Biochemist: The target is a DUF600 domain-containing protein.

Its sequence: MTYEDLYRRIAQIVFSCGPKGARELIVKAELFADDEGGEYQFDYLDENGEPDWFEPDAQAIGDLTEALKDFQQYFVDNEMTEGKPVWNKCIVVINVPEESISIDVQYE

The starting minibinder: MKTLVVELEVDSDDVLDVLDEIIEKYKDEVDEIIIRAKIKDKKGRPYVLEIREELADLNKGGRKIIRYKPLN

A model of the two together, with the target as the first chain:
Amino acid sequence: MTYEDLYRRIAQIVFSCGPKGARELIVKAELFADDEGGEYQFDYLDENGEPDWFEPDAQAIGDLTEALKDFQQYFVDNEMTEGKPVWNKCIVVINVPEESISIDVQYE
Amino acid sequence: MKTLVVELEVDSDDVLDVLDEIIEKYKDEVDEIIIRAKIKDKKGRPYVLEIREELADLNKGGRKIIRYKPLN
């Protein structure tokens, strides 16, 4: 699975569960090393630029956790951690009109 | 600070409706609601969603944090 395939997979999951009319989707994620779980905040900007939260369905949360774990593993498998332990926190931002995604991985 | 903790078992299709019902019922009585829902995904895998909602001011919207934990 390529880097682009992983980016697309994550984008597809998050984009599919966003509220109608959202201009921007924001997901803050923390993946847990000692289990297969994670912790999430799901926010969006509405059509007026006002922030609010949303809750995706449970299947989407599970799918996102699997995709982010695979993305995390990609960094390990391809030696992309720059000599640090692999990231466990990231921020995913989707710009809905531009159909663009950014994933900002965060080291502690 | 008053915290309501609700533990329940629910189908994945029902979780959002159950959440809304609990929040609406208790939003004026507590400062925080924590819901721990045991759920099966569409593949039949069990997991827990823990949803923490801070209800300090409903006119400003709450901060919702969702913790996902698969059960092996």

Structural biologist: All structures and effects here come from comparing computed models, not from measurements.

Biochemist: What does Ser12→Pro/Leu49→Tyr do to the binder?

Structural biologist: It is computed to be unfavorable. Position 12 is in helix 1 and position 49 in strand 3. Neither parent nor mutant docks reliably, so contacts cannot explain the difference.

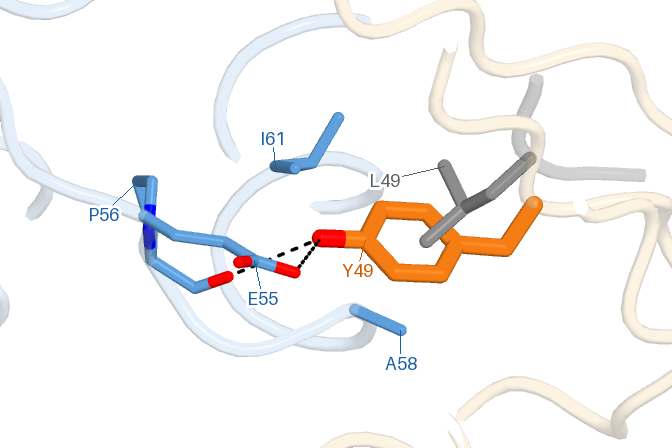
Leu49→Tyr, with the old side chain gray, the new one orange, and target Glu55, Pro56, Ala58 and Ile61 blue. Here and below, any dashes link polar atoms that lie close in one sampled model; a bond that most other predictions lack is treated as absent in the text.

Biochemist: And Asp41→Leu/Ile65→Thr?

Structural biologist: That pair is also computed to be unfavorable. Strand 2 loses a charge and strand 4 becomes more polar, while the binder's placement stays uncertain.

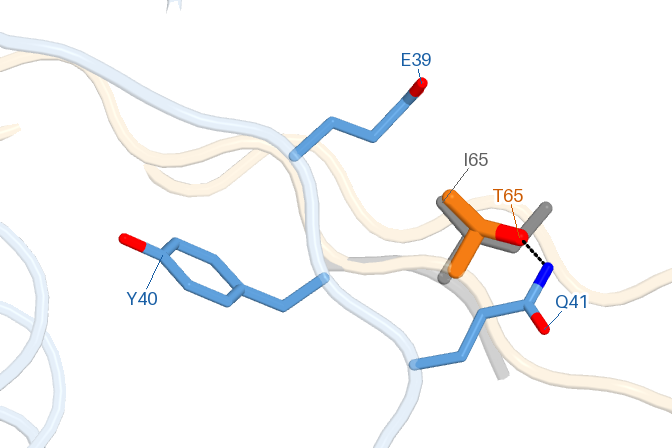
Ile65→Thr with target Glu39, Tyr40 and Gln41.

Biochemist: What about Ile65→Asn/Ile66→Met?

Structural biologist: The prediction is unfavorable. Strand 4 gives up two β-branched residues, a kind that generally suits strands, but there is no dependable complex to interpret.

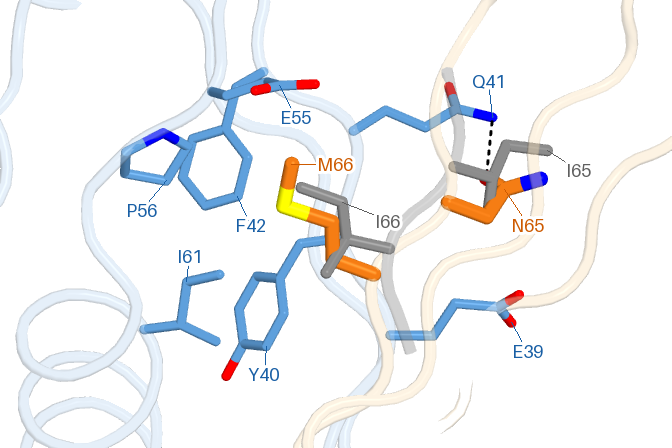
Ile65→Asn/Ile66→Met with target residues including Glu39, Tyr40, Gln41 and Phe42.

Biochemist: How does Ile51→Asn/Lys64→Gln/Lys69→Asn fare?

Structural biologist: It comes out unfavorable. Neutral amides replace a hydrophobic residue in strand 3 and two positive charges in strand 4, and no clear binding mode emerges.

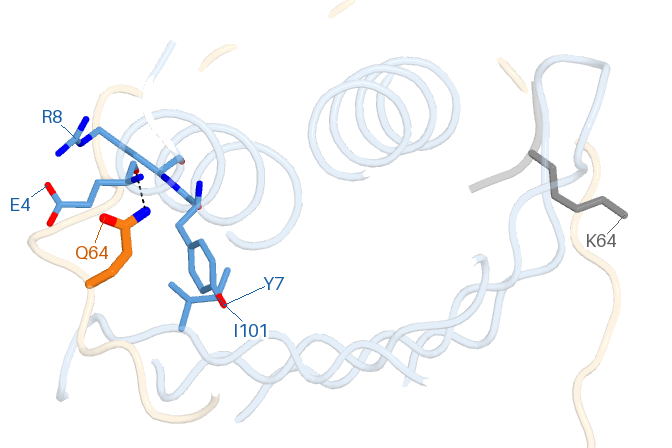
Lys64→Gln, with the parent superposed on the mutant's pose, and target Glu4, Tyr7, Arg8 and Ile101.

Biochemist: And Leu49→Ala/Arg67→Ser/Pro70→Tyr?

Structural biologist: This mutant is computed to be unfavorable. Two side chains in strands 3 and 4 shrink and an aromatic appears near the C-terminus, without settling where the binder sits.

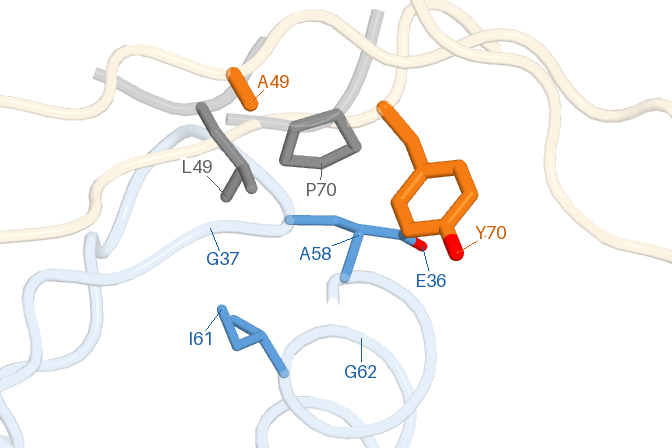
Leu49→Ala/Pro70→Tyr with target Glu36, Gly37, Ala58, Ile61 and Gly62.

Biochemist: What happens with Asp41→Leu/Ile66→Leu/Tyr68→Pro?

Structural biologist: The computed effect is unfavorable. Proline lacks a backbone NH and might disturb strand 4, though the docking is too uncertain to confirm a cause.

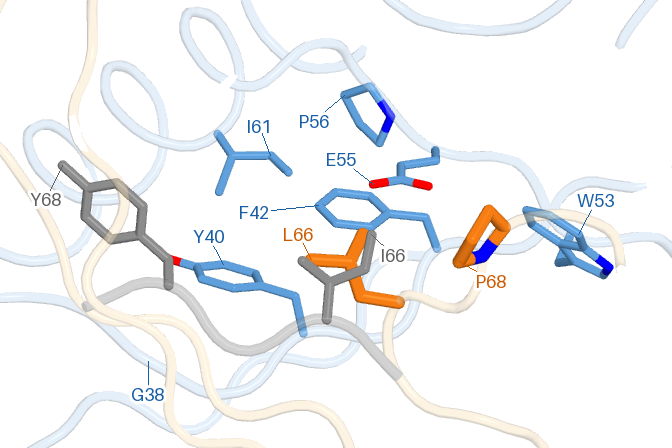
Ile66→Leu/Tyr68→Pro with target residues including Gly38, Tyr40, Phe42 and Ile61.

Biochemist: And Ile51→Arg/Pro70→His?

Structural biologist: It is predicted to be unfavorable, so the starting design remains the parent. These substitutions in strands 3 and 4 yield no trustworthy contacts to interpret.

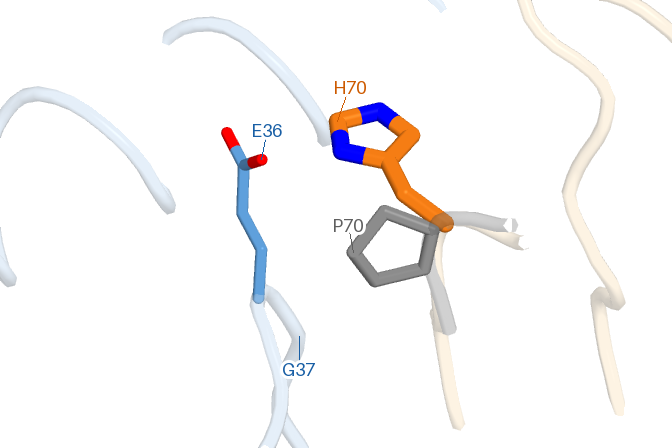
Pro70→His with target Glu36 and Gly37.

Biochemist: What about Glu53→Gln/Lys69→Tyr?

Structural biologist: This is computed to be favorable and becomes the parent. The binder now has a defined position: its Gln53, in strand 3, rests against target Trp53, and its Tyr69, in strand 4, against target Phe32. Removing a negative charge may suit this acidic target, and pairing aromatic rings may bury surface, but their contributions cannot be separated.

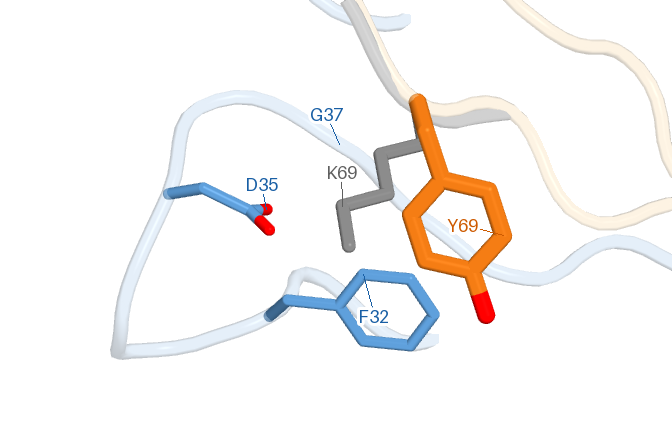
Lys69→Tyr with target Phe32, Asp35 and Gly37.

Biochemist: How does Leu58→Ala/Ile66→Pro/Tyr68→Leu compare with that parent?

Structural biologist: It is computed to be unfavorable, and the docking becomes unreliable again. In the parent, loop residue Leu58 makes no consistent contact, but Ile66 and Tyr68 form backbone hydrogen bonds with target Tyr40 and Gly38, as paired strands do. Ile66 also lies against target Phe42 and Ile61, and Tyr68 against target Ile61, Gly62 and Thr65. Proline plausibly disrupts that pairing, although losing the tyrosine ring could matter too.

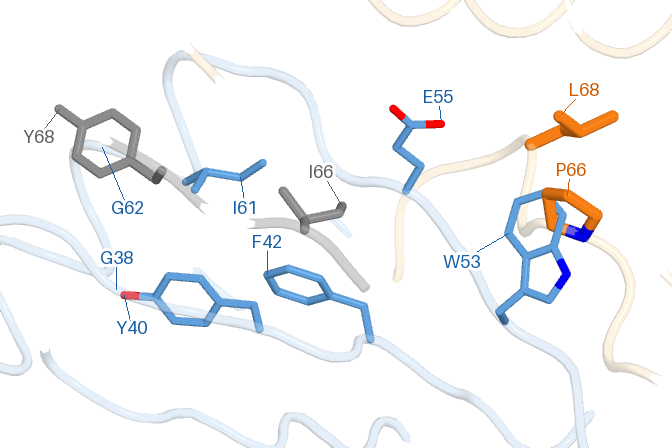
Ile66→Pro/Tyr68→Leu, superposed on the parent's pose, with target residues including Gly38, Tyr40, Phe42 and Ile61.

Biochemist: And Val15→Phe/Lys64→Arg?

Structural biologist: The prediction is favorable, and both carry forward. In helix 1, Val15 has no persistent contact, whereas Phe15 grazes target Glu55. Arg64 does what the lysine does, lying on target Trp53 and forming a salt bridge with Glu55. Such small contact changes do not clearly explain the gain.

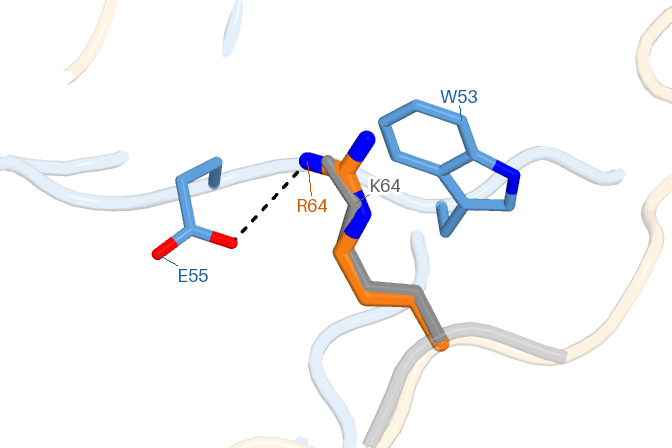
Lys64→Arg with target Trp53 and Glu55.

Biochemist: What does Leu49→Glu/Leu58→Ala/Tyr68→Glu do?

Structural biologist: It is computed to be unfavorable. Binder Leu49 covers target Ala58 and Ile61, whereas Glu49 puts a negative charge near target Glu55. Glu68 keeps the backbone bond to target Gly38 and the contact with Ile61, and hydrogen-bonds to Thr65, but loses the ring's packing against Gly37 and Gly62. Binder position 58 loses a faint contact with target Trp53.

Elsewhere, binder Lys60 gains a salt bridge to target Asp52, Arg67 switches from target Glu39 to Asp35, and Tyr69 leaves target Phe32. The likely problem is trading hydrophobic packing for acids on an already acidic surface.

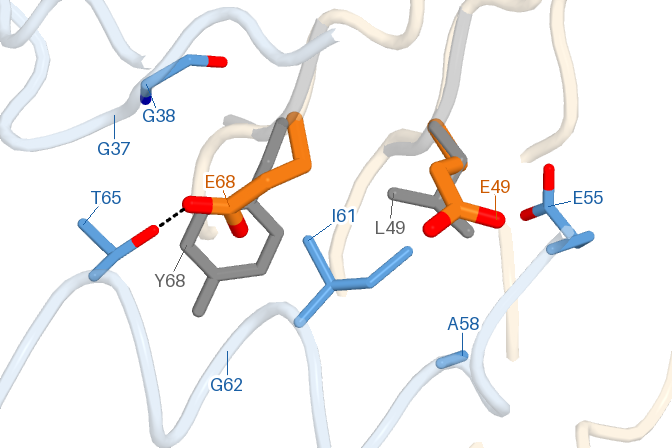
Leu49→Glu/Tyr68→Glu with target residues including Gly38, Glu55, Ala58, Ile61 and Thr65.

Biochemist: And Ile39→Leu/Ile65→Tyr/Tyr68→Asn?

Structural biologist: That is computed to be strongly unfavorable, and the binder no longer has a credible placement. The parent's Ile39, in strand 2, touches target Ala58, its Ile65 lies against target Glu39 and Gln41, and its Tyr68 spans target Gly37, Ile61, Gly62 and Thr65. Asparagine probably cannot cover that patch, but all three substitutions alter interface residues, so any could contribute.

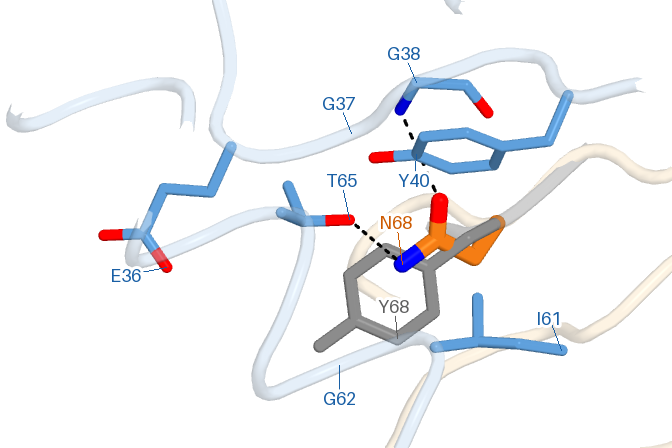
Tyr68→Asn with target residues including Gly37, Gly38, Ile61, Gly62 and Thr65.

Biochemist: What about Ser12→Ala/Leu16→Asn/Arg64→Met?

Structural biologist: The computed effect is favorable, making this the parent. In helix 1, Leu16 simply rests against target Glu55; Asn16 keeps that contact and adds hydrogen bonds to Glu55 and the backbone of target Pro56. Met64 gives up the salt bridge but lies against target Trp53 and Glu55. Position 12 skims target Ala58 either way.

Binder Phe15 now settles on target Ala58, Tyr47 exchanges packing on that alanine for a hydrogen bond to its backbone, and Asp20 approaches the like-charged target Glu55. The new hydrogen bonds may outweigh the electrostatic costs, though no substitution is isolated.

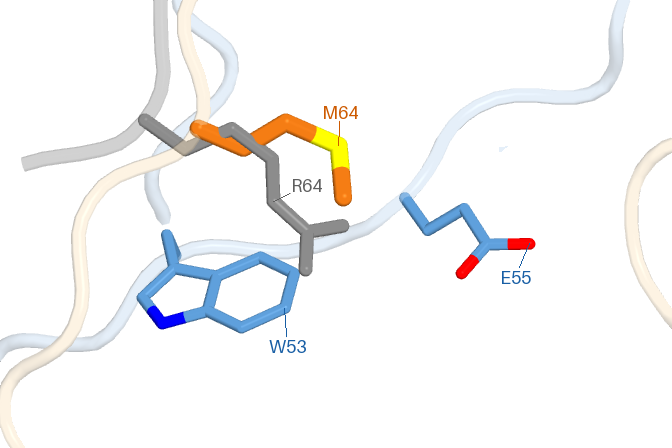
Arg64→Met with target Trp53 and Glu55.

Biochemist: How does Arg36→Ile/Arg63→Pro fare?

Structural biologist: It is computed to be about neutral, and the parent stays. Position 36, in strand 2, has no stable target contact with either residue. Position 63, in strand 4, merely swaps a light touch on target Trp53 for one on Gln41, consistent with little change.

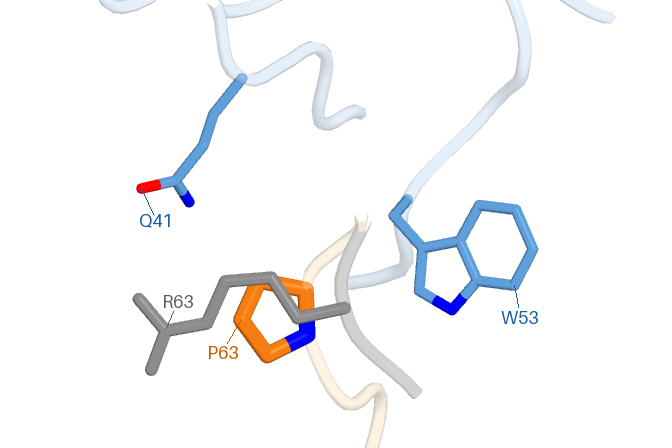
Arg63→Pro with target Gln41 and Trp53.

Biochemist: And Arg36→Ile/Lys42→Asn/Arg63→Lys?

Structural biologist: This mutant is predicted to be favorable, and all three are kept. Loop residue Lys42 only brushes target Gln59, whereas Asn42 packs against it and hydrogen-bonds to it through the binder's backbone. Ile36 still lacks a partner, and Lys63 grazes target Trp53 as the arginine does. That points to Asn42, though only by inference.

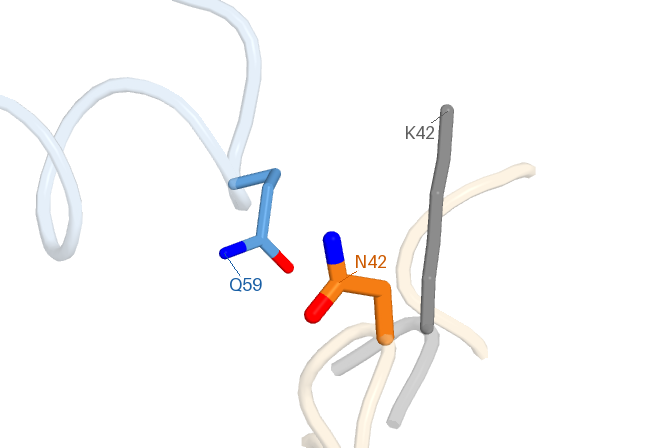
Lys42→Asn with target Gln59.

Biochemist: What happens with Pro46→Glu/Val48→Ile/Lys63→Pro?

Structural biologist: It is computed to be favorable and becomes the parent. Positions 46 and 48, in strand 3, have no lasting target contact before or after, and Pro63 adds only a glancing contact with target Gln41 to the one with Trp53. The gains lie elsewhere: binder Asn16 regains packing on target Glu55, Asp41 meets target Gln59, and Lys43 forms a salt bridge with target Asp63. A subtle change in the binder's shape could be responsible, but the substituted residues' own contacts do not explain it.

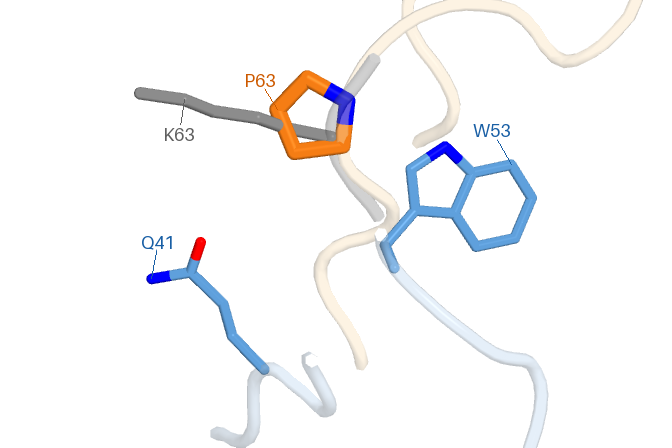
Lys63→Pro with target Gln41 and Trp53.

Biochemist: And Phe15→Leu/Arg45→Gly/Lys60→Glu?

Structural biologist: The prediction is strongly unfavorable. Binder Arg45, in strand 3, forms salt bridges with target Asp63 and Glu66 and hydrogen bonds to the backbone of Gln59 and Gly62. Binder Lys60, in a loop, pairs with target Asp52, lies against Trp53 and bonds to its backbone. Gly45 and Glu60 keep none of this. Leu15 scarcely reaches target Ala58, while Asn16 loses its hydrogen bond to target Glu55 and Leu19 its packing there. Losing both basic anchors is the likeliest cause, though their shares are unknown.

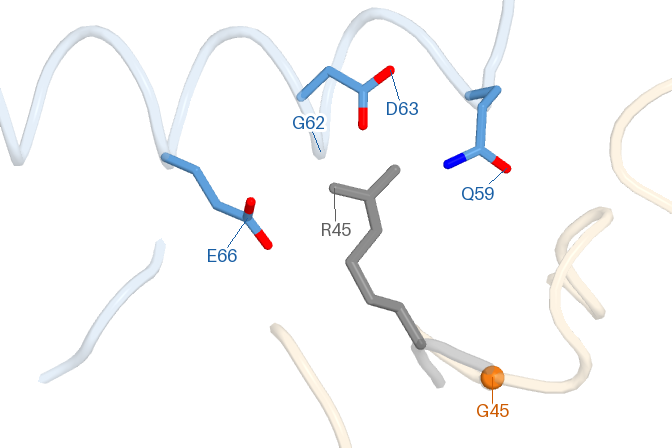
Arg45→Gly with target Gln59, Gly62, Asp63 and Glu66.

Biochemist: Which design is best overall?

Structural biologist: The parent of that last mutant. It is computed to be far more favorable than the start, with a confidently modelled interface, and carries Ser12→Ala/Val15→Phe/Leu16→Asn/Arg36→Ile/Lys42→Asn/Pro46→Glu/Val48→Ile/Glu53→Gln/Arg63→Pro/Lys64→Met/Lys69→Tyr.

Its sequence: MKTLVVELEVDADDFNDVLDEIIEKYKDEVDEIIIIAKIKDNKGREYILEIRQELADLNKGGPMIIRYYPLN

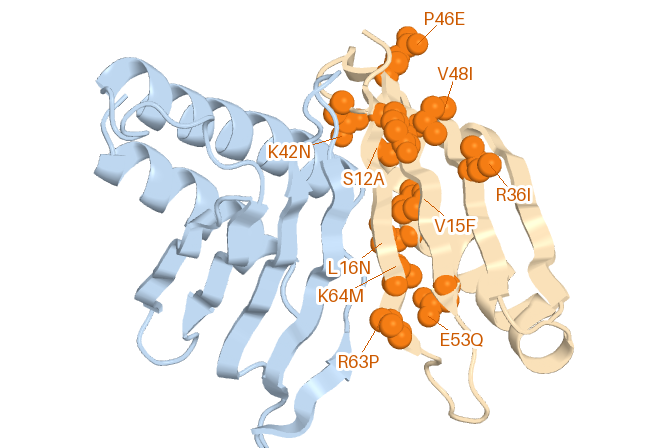
The whole final complex, with the target pale blue, the binder pale orange and side chains that differ from the start as orange spheres.

Biochemist: So what does this target want from a binder?

Structural biologist: The predictions favor a strand whose backbone pairs with target Gly38 and Tyr40, with hydrophobic side chains alongside. Binder Ile66, Tyr68 and Leu49 converge on target Ile61, while Ile65 lies over target Glu39 and Gln41. An aromatic at 69 against target Phe32 and a neutral amide at 53 against target Trp53 arrive together with the first defined pose.

Around that core, they favor positive side chains facing the target's acids: binder Arg45 to Asp63 and Glu66, Lys43 to Asp63, Lys60 to Asp52, and Arg67 to Glu39. Small amides at 16 and 42 suit target Glu55 and Gln59, and Phe15 covers target Ala58. Position 64 seems to suit a long side chain over target Trp53 without needing a charge, and binder positions 36 and 63 appear tolerant.

They disfavor proline at 66 or 68, replacing Tyr68 with nonaromatic residues, acids at 49, 60 or 68, and stripping away Arg45. Each substitution comes with others, so these are predicted preferences inferred from combinations.